Biochemist: The target is phosphoserine phosphatase 1 from Clostridia: MTTRLYIARHGQSEWNLENKIQGIQDTNLTETGIRQAQLLAKRLKSEKIDCIYSSDLKRAHETAQIIAQEFGLEVKKIPELREMSFGVWEGLTAEEINKLYKEIYQLWRINPDKAVIEKAETLKEVQKRILIETYNIIEENRGKNILIVSHGTSIKALILGILGIDLSFYPKIRLDNTSLNIIDIKEDGKAVLVLLNDTCHLRSDV

The starting antibody Fv is: VH: QVQLQQWGAGLLKPSETLSLTCGVYGESVSRGFRSWVRQPPGKRLEWIGEILYPGVTNYHPSLKSRVTISLDMSKNQFSLNLTSVTAADTAVYFCARDGSESVSGLGPWGQGTLVTVSS VL: DIQMTQSPSFVSASVGDRVTITCRASQGIGNGLAWYQQKPGKAPKLVIYAVSNLHSGVPSRFSGSGSGTEFTLTISSLQPEDFATYYCQHDYDLWSFGQGTKLEIK

Backbone model:
Amino acid sequence: MTTRLYIARHGQSEWNLENKIQGIQDTNLTETGIRQAQLLAKRLKSEKIDCIYSSDLKRAHETAQIIAQEFGLEVKKIPELREMSFGVWEGLTAEEINKLYKEIYQLWRINPDKAVIEKAETLKEVQKRILIETYNIIEENRGKNILIVSHGTSIKALILGILGIDLSFYPKIRLDNTSLNIIDIKEDGKAVLVLLNDTCHLRSDV
Amino acid sequence: QVQLQQWGAGLLKPSETLSLTCGVYGESVSRGFRSWVRQPPGKRLEWIGEILYPGVTNYHPSLKSRVTISLDMSKNQFSLNLTSVTAADTAVYFCARDGSESVSGLGPWGQGTLVTVSS
Amino acid sequence: DIQMTQSPSFVSASVGDRVTITCRASQGIGNGLAWYQQKPGKAPKLVIYAVSNLHSGVPSRFSGSGSGTEFTLTISSLQPEDFATYYCQHDYDLWSFGQGTKLEIK
Repeated sequence: MTTRLYIARHGQSEWNLENKIQGIQDTNLTETGIRQAQLLAKRLKSEKIDCIYSSDLKRAHETAQIIAQEFGLEVKKIPELREMSFGVWEGLTAEEINKLYKEIYQLWRINPDKAVIEKAETLKEVQKRILIETYNIIEENRGKNILIVSHGTSIKALILGILGIDLSFYPKIRLDNTSLNIIDIKEDGKAVLVLLNDTCHLRSDV
Repeated sequence: QVQLQQWGAGLLKPSETLSLTCGVYGESVSRGFRSWVRQPPGKRLEWIGEILYPGVTNYHPSLKSRVTISLDMSKNQFSLNLTSVTAADTAVYFCARDGSESVSGLGPWGQGTLVTVSS
Repeated sequence: DIQMTQSPSFVSASVGDRVTITCRASQGIGNGLAWYQQKPGKAPKLVIYAVSNLHSGVPSRFSGSGSGTEFTLTISSLQPEDFATYYCQHDYDLWSFGQGTKLEIK
């Protein structure tokens, strides 16, 4: 029996628009972000989503709620699905980070799995918590179609972990707001990546 | 209360395979990462590797070519195999639960098994 | 590998004393620093996780602090059951334990 994971990044937030690192700061969706979530919900209408989980951060939870309305489902909030805590980088633009934290920022861009940011999680710590929680969700929902709404860094770490790909691959993956990713989990635990960073629902509107 | 108990052979000859088993009581072995750690006599603890059901494994790079960690869901157990042992593999071996859901760090631990590799 | 170096390697102290143990990483590490207590012939027991969080059931006389490369475990008033070896551990790049600090009765 195959379990299908539908994994989506939240819609555009205020700090996405401002190009600021968000981490665990609880930013709001923009009007564009709400529209993106509505378009994703419409796209997912033909899918048989059985259960919906989200990060407890507003931008992800609100994205999930918009989608859940199309299915008459409740959204289960899970703190372990949060974005990476970026510590002292939160609220700063890439330009500001490059000025204030040049060496660690360069390391993050090249080998993010080796970067240690003050008061932040490491990428490996994020991967561990999101893998644990996602596999708990899979075990509780074997053979079902599961929607998870989370964040850019956390979803990349999750996908790499499920596929057994080294975290050094992180910079080679892009995930856009409301992008849809699909992974099939077989009964024996084998994983197949079906879809990565798909935004076809946005093409006519954004 | 989660408890771990471990067992396996404690005396090996060089080139044999170390094989240890850890029984998990009080929760499913599928919950969270399950780890093996060893402590050579008089030396610091050394992490060996971990597994998350059904298939995510991480192994210490120095041991990766020789180590296999596996799960048995029907018996609620996980195991360690370390091939081609030498005297350098003599240690007390511990199984442990990784507490990463809300607690970083390792615990609870098994009681430990002394494995001696003779010359 | 990241080296974790503890100081002192050995502490002789009396019941009621305040003891401080330091752990130093060879490079900056995140917040995943843990402290363990181990008695002879026994498995380690988690005391502190994420630098400063007390593990369930650990007495409040234990505290942890630090950041960057320097971390400290403090026992504010030693009790007879606290005499043991203490290890720091960080899971950045996985799998680094300190060499231990043996705390024994004076």

Where do they meet?

Structural biologist: At a largely helical site. Numbering runs sequentially along each chain; antibody residues are marked heavy or light, and the rest are the target's. The heavy chain covers K128 and the hydrophobic patch of L131, I132 and Y135, while the light chain meets K114, V116 and T122. All structures and binding outcomes here are computed, not measured.

Biochemist: Light G30 grazes V116 and T122, and light L94 grazes K124 and K128. Is the light G30L/L94E candidate a downgrade from our starting baseline?

Structural biologist: Yes, a large predicted downgrade. No reliable binding arrangement emerges, so the cause is unclear, and neither mutation can be blamed individually.

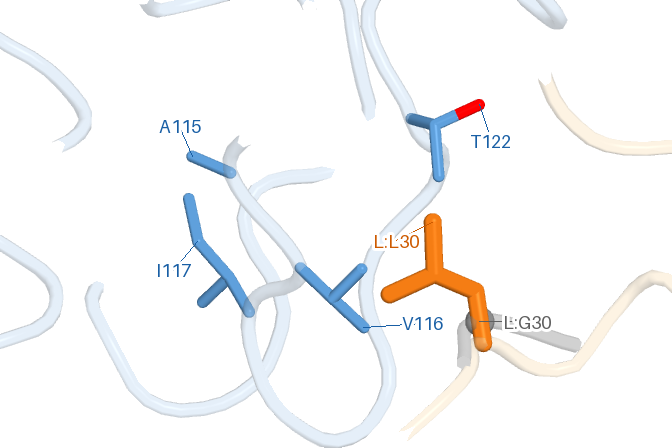
Light G30L is overlaid on the baseline pose, with the old residue gray, the new one orange, and target residues including V116 and T122 blue. Only one of the repeated predictions is pictured each time, with dashes for its possible hydrogen bonds; only those that persist from model to model count as bonds in the text.

Biochemist: Heavy F33, in CDR-H1, rests against K128 and I132. So if I introduce heavy F33T, does binding go down?

Structural biologist: Yes, predicted binding drops sharply, and the antibody's placement becomes uncertain. Threonine is probably too short to replace the ring against I132 and the hydrocarbon stem of K128.

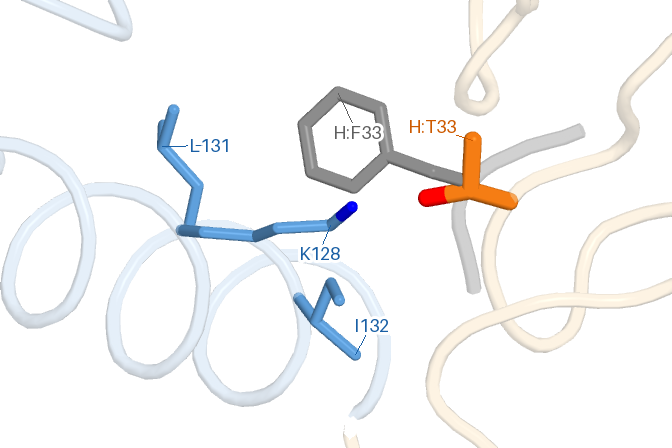
Heavy F33T is shown with target K128, L131 and I132.

Biochemist: Besides that ring, K128 has a salt bridge partner in heavy E50, while light I29 brushes V116. Does heavy F33Y/E50Y with light I29L weaken binding?

Structural biologist: Yes, severely in the prediction, leaving no trustworthy structure. Losing the bridge while crowding two tyrosines around K128 is a plausible cause.

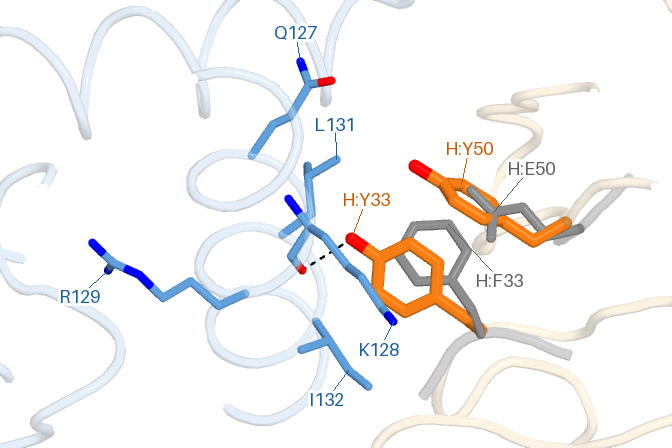
Heavy F33Y/E50Y is shown with target K128, L131 and I132.

Biochemist: Heavy G55, in CDR-H2, makes no consistent contact. Briefly: heavy G55T and binding?

Structural biologist: A large predicted improvement, making this the baseline. The threonine hydrogen-bonds to the G189 backbone and sits against G189 and K190. Heavy Y53 gains packing with Y135 and G189 and a hydrogen bond to E139, although heavy P54 and V56 give up some contacts. Threonine seems both to add an anchor and to reseat the loop.

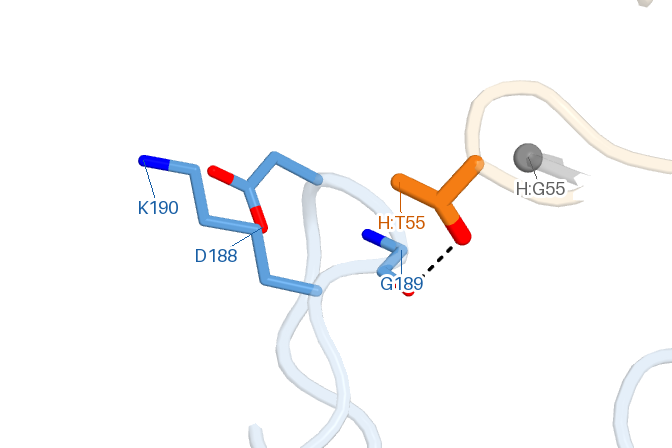
Heavy G55T is shown with target D188, G189 and K190.

Biochemist: Heavy F33 covers K128 and I132, and heavy D98 pairs with K128. Light Y92 lies across K114, V116 and T122, hydrogen-bonding to the K114 backbone. Which direction does affinity move with heavy F33L/D98I plus light Y92E?

Structural biologist: Downward, by prediction, and the antibody shifts. Heavy L33 keeps only I132, while heavy I98 meets K128 and I132. Light E92 hydrogen-bonds to T122 but approaches E125. Lost aromatic packing and repulsion between the glutamates may both contribute.

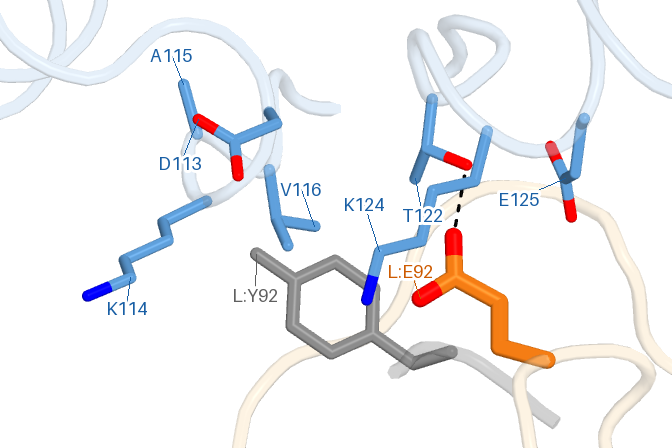
Light Y92E is shown with target K114, V116, T122 and E125.

Biochemist: Heavy Y53 contacts Y135, E139 and G189; light D91 sits near the like-charged E125, and light Y92 spans K114, V116 and T122. Should heavy Y53W with light D91T/Y92R be considered a downgrade?

Structural biologist: Yes, a predicted downgrade. Light R92 gains a salt bridge to E125 and a hydrogen bond to the A120 backbone, but light T91 only skims E125, and heavy W53 hardly reaches Y135. Heavy T55 also loses G189 and K190, so the CDR-H2 losses may outweigh the gains.

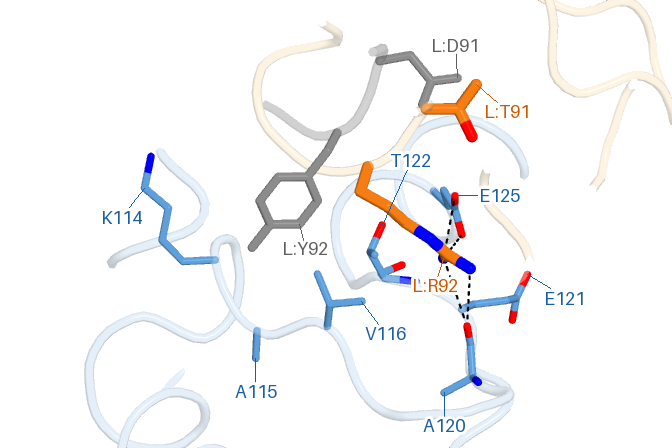
Light D91T/Y92R is shown with target V116, A120, T122 and E125.

Biochemist: Light G32, in CDR-L1, has no stable contact. If I introduce light G32T, does binding go down?

Structural biologist: Yes, on this baseline predicted binding falls steeply. There is no dependable model of the complex, so contacts cannot explain it.

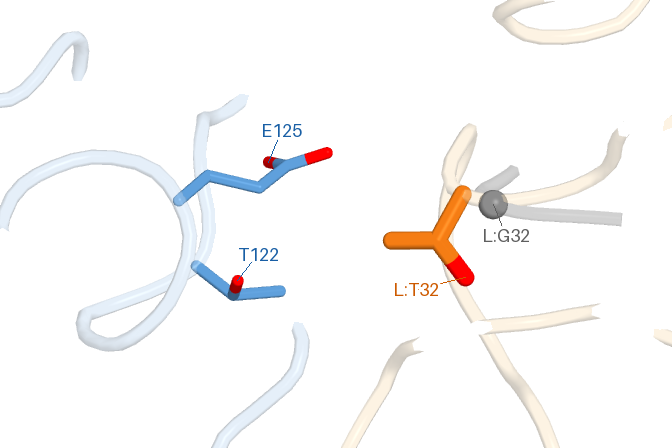
Light G32T is shown with target T122 and E125.

Biochemist: Light D93 pairs with K114, and its backbone hydrogen-bonds to K124. Heavy F33 meets K128 and I132, and heavy Y53 meets Y135, E139 and G189. Does heavy F33Y/Y53A with light D93Y weaken binding?

Structural biologist: Yes, it is predicted to. Heavy Y33 preserves the ring's contacts, but heavy A53 retains only Y135, and light Y93 cannot form the salt bridge. The antibody shifts, and heavy T55 trades G189 for the I162 backbone. Removing the heavy Y53 ring may unseat that loop.

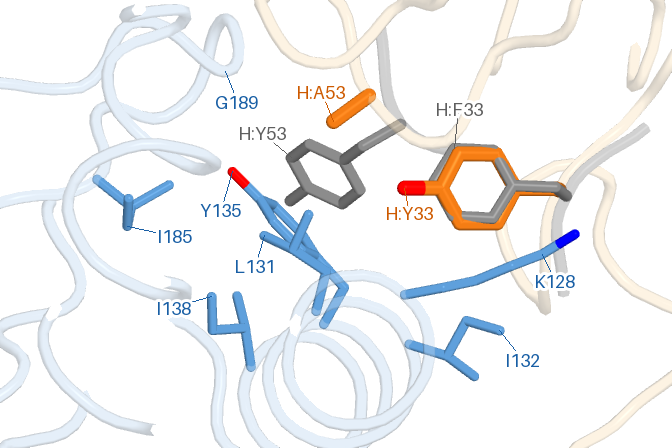
Heavy F33Y/Y53A is shown with target K128, I132, Y135 and G189.

Biochemist: Heavy G32 just brushes I132. Briefly: heavy G32T and binding?

Structural biologist: It improves predicted binding and joins the baseline. Threonine also only brushes I132, so contacts don't explain the gain. Replacing a flexible glycine might steady CDR-H1.

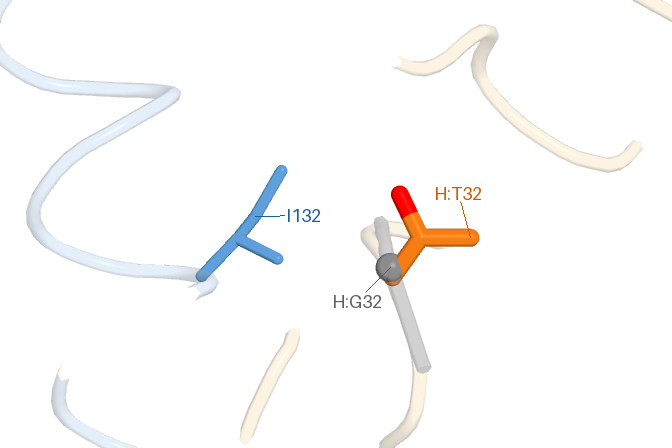
Heavy G32T is shown with target I132.

Biochemist: Heavy Y53 holds Y135, E139 and G189, heavy V56 leans on Y135, and light G30 grazes V116. Which way does affinity move with heavy Y53I/V56L plus light G30Y?

Structural biologist: Far downward in the prediction. Heavy I53 keeps just Y135, heavy L56 moves to L131, and heavy T55 loses K190. Light Y30 reaches K119, which apparently cannot offset the disturbed CDR-H2 packing and the missing E139 hydrogen bond.

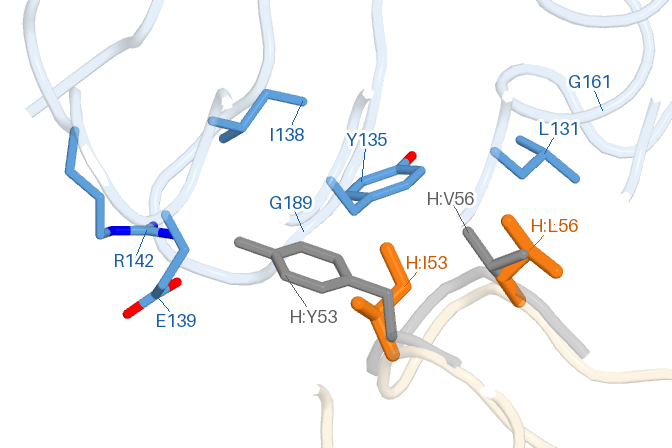
Heavy Y53I/V56L is shown with target L131, Y135, E139 and G189.

Biochemist: Heavy L52 nestles among L131, I132 and Y135. Is the heavy L52D candidate a downgrade from the baseline?

Structural biologist: Yes, a major predicted downgrade, with no convincing placement. Aspartate would probably have to shed water against a hydrophobic patch that offers its charge little in return.

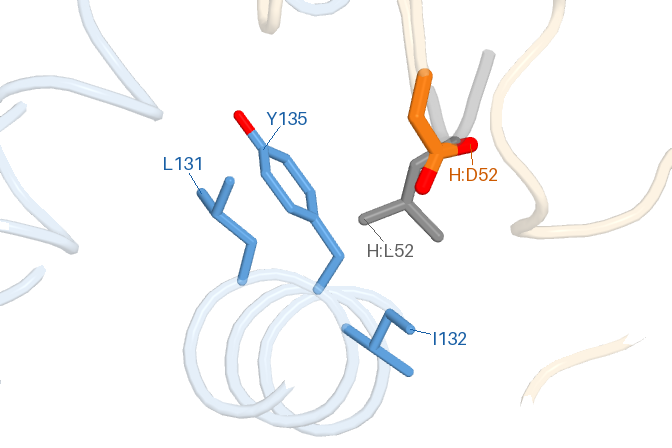
Heavy L52D is shown with target L131, I132 and Y135.

Biochemist: Light Y92 covers K114, V116 and T122 and bonds to the K114 backbone; light L94 now has no persistent contact. So if I introduce light Y92F/L94D, does binding go down?

Structural biologist: No, predicted binding goes up, and both mutations enter the baseline. Light F92 keeps the packing without the hydrogen bond, light D94 lightly touches K124, and light D93 regains a K114 salt bridge that had lapsed. The hydroxyl looks dispensable, and extra negative charge may suit these lysines, but neither mutation is tested alone.

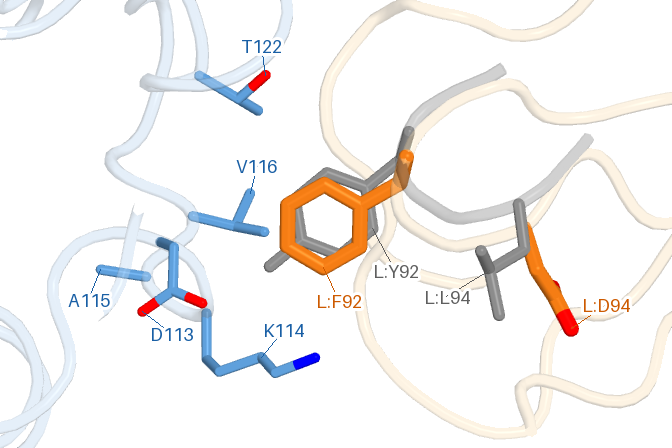
Light Y92F/L94D is shown with target K114, V116 and T122.

Biochemist: Take that light F92 packing, the light D93 links to K114 and K124, and heavy Y53 on Y135, E139 and G189. Does heavy Y53N with light F92G/D93N weaken binding?

Structural biologist: Yes, the computed loss is large. Heavy N53 keeps only Y135, light G92 merely skims K124 and E125, and light N93 hydrogen-bonds to T122 instead. Removing two rings and a salt bridge likely loosens both ends of the interface.

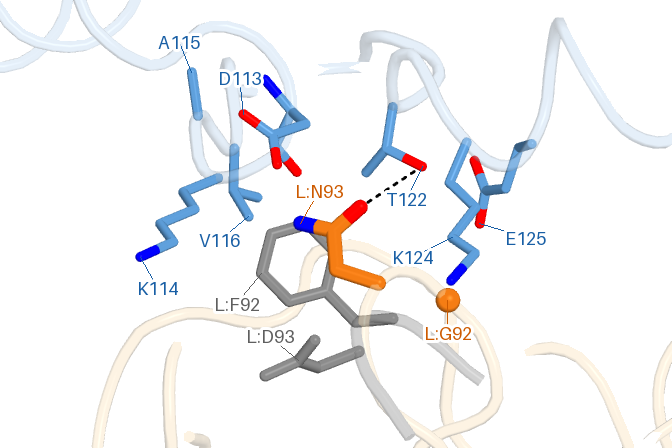
Light F92G/D93N is shown with target K114, T122, K124 and E125.

Biochemist: Heavy F33 still lies against K128 and I132, and light F92 against K114, V116 and T122. Briefly: heavy F33K plus light F92W, and binding?

Structural biologist: That greatly impairs predicted binding. Heavy K33 scarcely reaches I132, light W92 moves onto E125, and light D93 loses its salt bridge. Lysine may be unwelcome beside K128, and tryptophan may be too broad for the phenylalanine's seat.

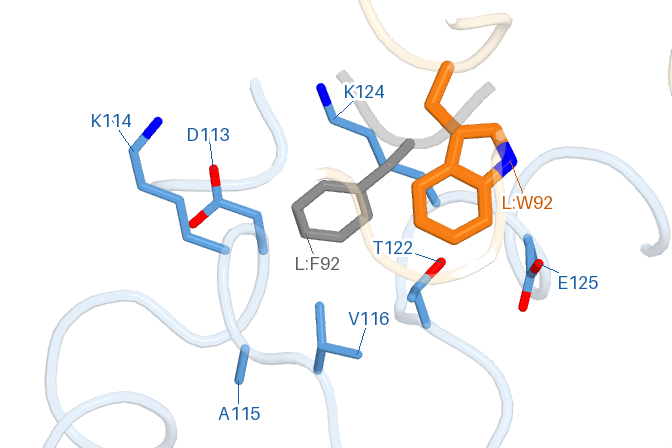
Light F92W is shown with target K114, V116, T122 and E125.

Biochemist: In CDR-H3, heavy D98 pairs with K128 and heavy G105 has no regular contact; light G32 now grazes E125. Which direction does affinity move with heavy D98V/G105A plus light G32T?

Structural biologist: Upward, by prediction, and all three join the baseline. Heavy V98 only brushes K128 and heavy A105 still lacks a partner, but light T32 settles against E125. Heavy V103 gains R129, heavy S104 hydrogen-bonds to E125, and light D91 exchanges its unfavorable E125 neighbor for a K124 salt bridge, though light D93 loses its bridge to K114. Light G32T alone fares badly on an earlier baseline, so its effect probably depends on how the surrounding loops sit.

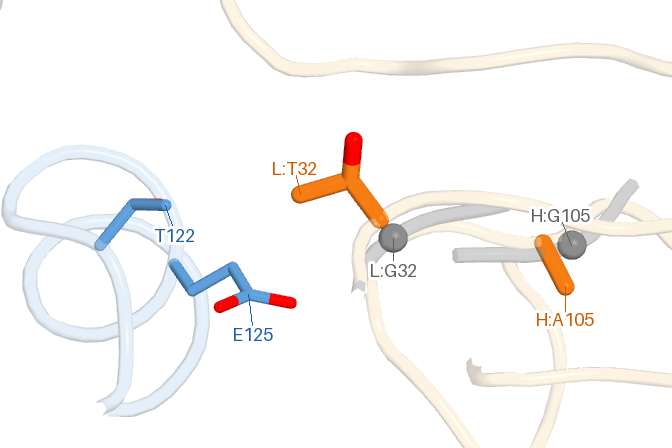
Light G32T and heavy G105A are shown with target T122 and E125.

Biochemist: Heavy T32 skims I132, heavy L52 covers L131, I132 and Y135, and heavy V56 meets Y135. Should heavy T32Y/L52P/V56D count as a downgrade?

Structural biologist: Yes, a predicted downgrade. Heavy Y32 presses against I132 and heavy D56 hydrogen-bonds to Y135, but heavy P52 hardly touches Y135, and heavy E50 loses its K128 bridge. Those losses probably outweigh the additions.

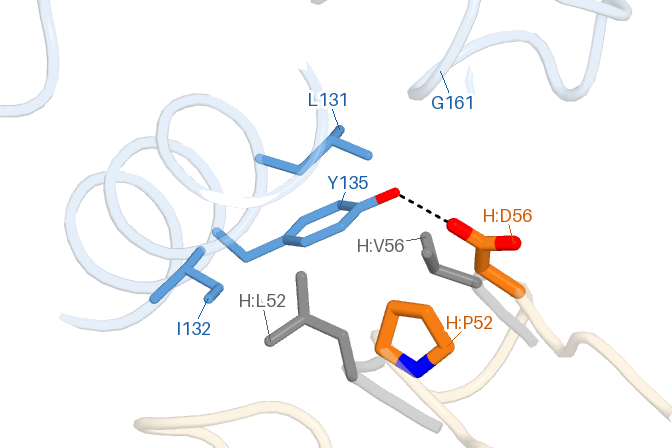
Heavy L52P/V56D is shown with target L131, I132 and Y135.

Biochemist: Which candidate is best overall?

Structural biologist: The one carrying heavy G32T/G55T/D98V/G105A and light G32T/Y92F/L94D. Its interface is confidently modelled, and it is predicted to bind far better than the start: VH: QVQLQQWGAGLLKPSETLSLTCGVYGESVSRTFRSWVRQPPGKRLEWIGEILYPTVTNYHPSLKSRVTISLDMSKNQFSLNLTSVTAADTAVYFCARVGSESVSALGPWGQGTLVTVSS VL: DIQMTQSPSFVSASVGDRVTITCRASQGIGNTLAWYQQKPGKAPKLVIYAVSNLHSGVPSRFSGSGSGTEFTLTISSLQPEDFATYYCQHDFDDWSFGQGTKLEIK

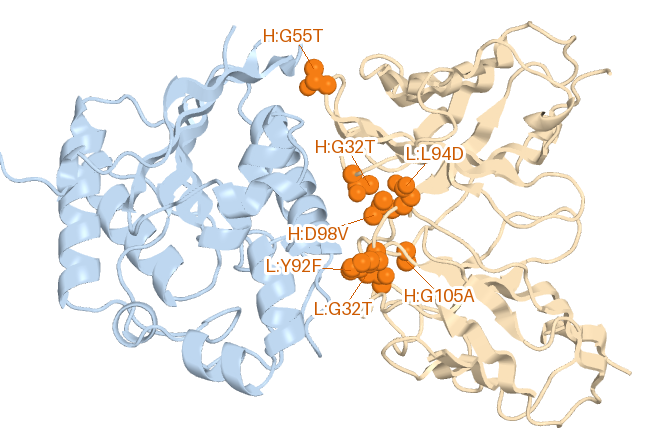
The final complex shows the target in pale blue and the antibody in pale orange, with side chains that differ from the start as orange spheres.

Biochemist: What does this target want from a binder?

Structural biologist: The predictions favor a hydrophobic center, with an aromatic ring at heavy 33 against K128 and I132 and leucine at heavy 52 on L131, I132 and Y135. Beside it, they favor tyrosine at heavy 53, packing against Y135 and hydrogen-bonding to E139 and R142, and threonine at heavy 55, bonding to the G189 backbone. Threonine also helps at heavy 32, despite little contact.

At the other end, they favor a phenyl ring at light 92 over K114, V116 and T122. Acids at heavy 50 and light 91 pair with K128, the latter also with K124, while the neutral heavy S104 and light T32 meet E125.

They disfavor charge on the hydrophobic patch and a small residue at heavy 33. Every candidate replacing heavy Y53 or removing the light 92 ring also fares worse, though always alongside other mutations. A new salt bridge or hydrogen bond does not appear worth the loss of that packing.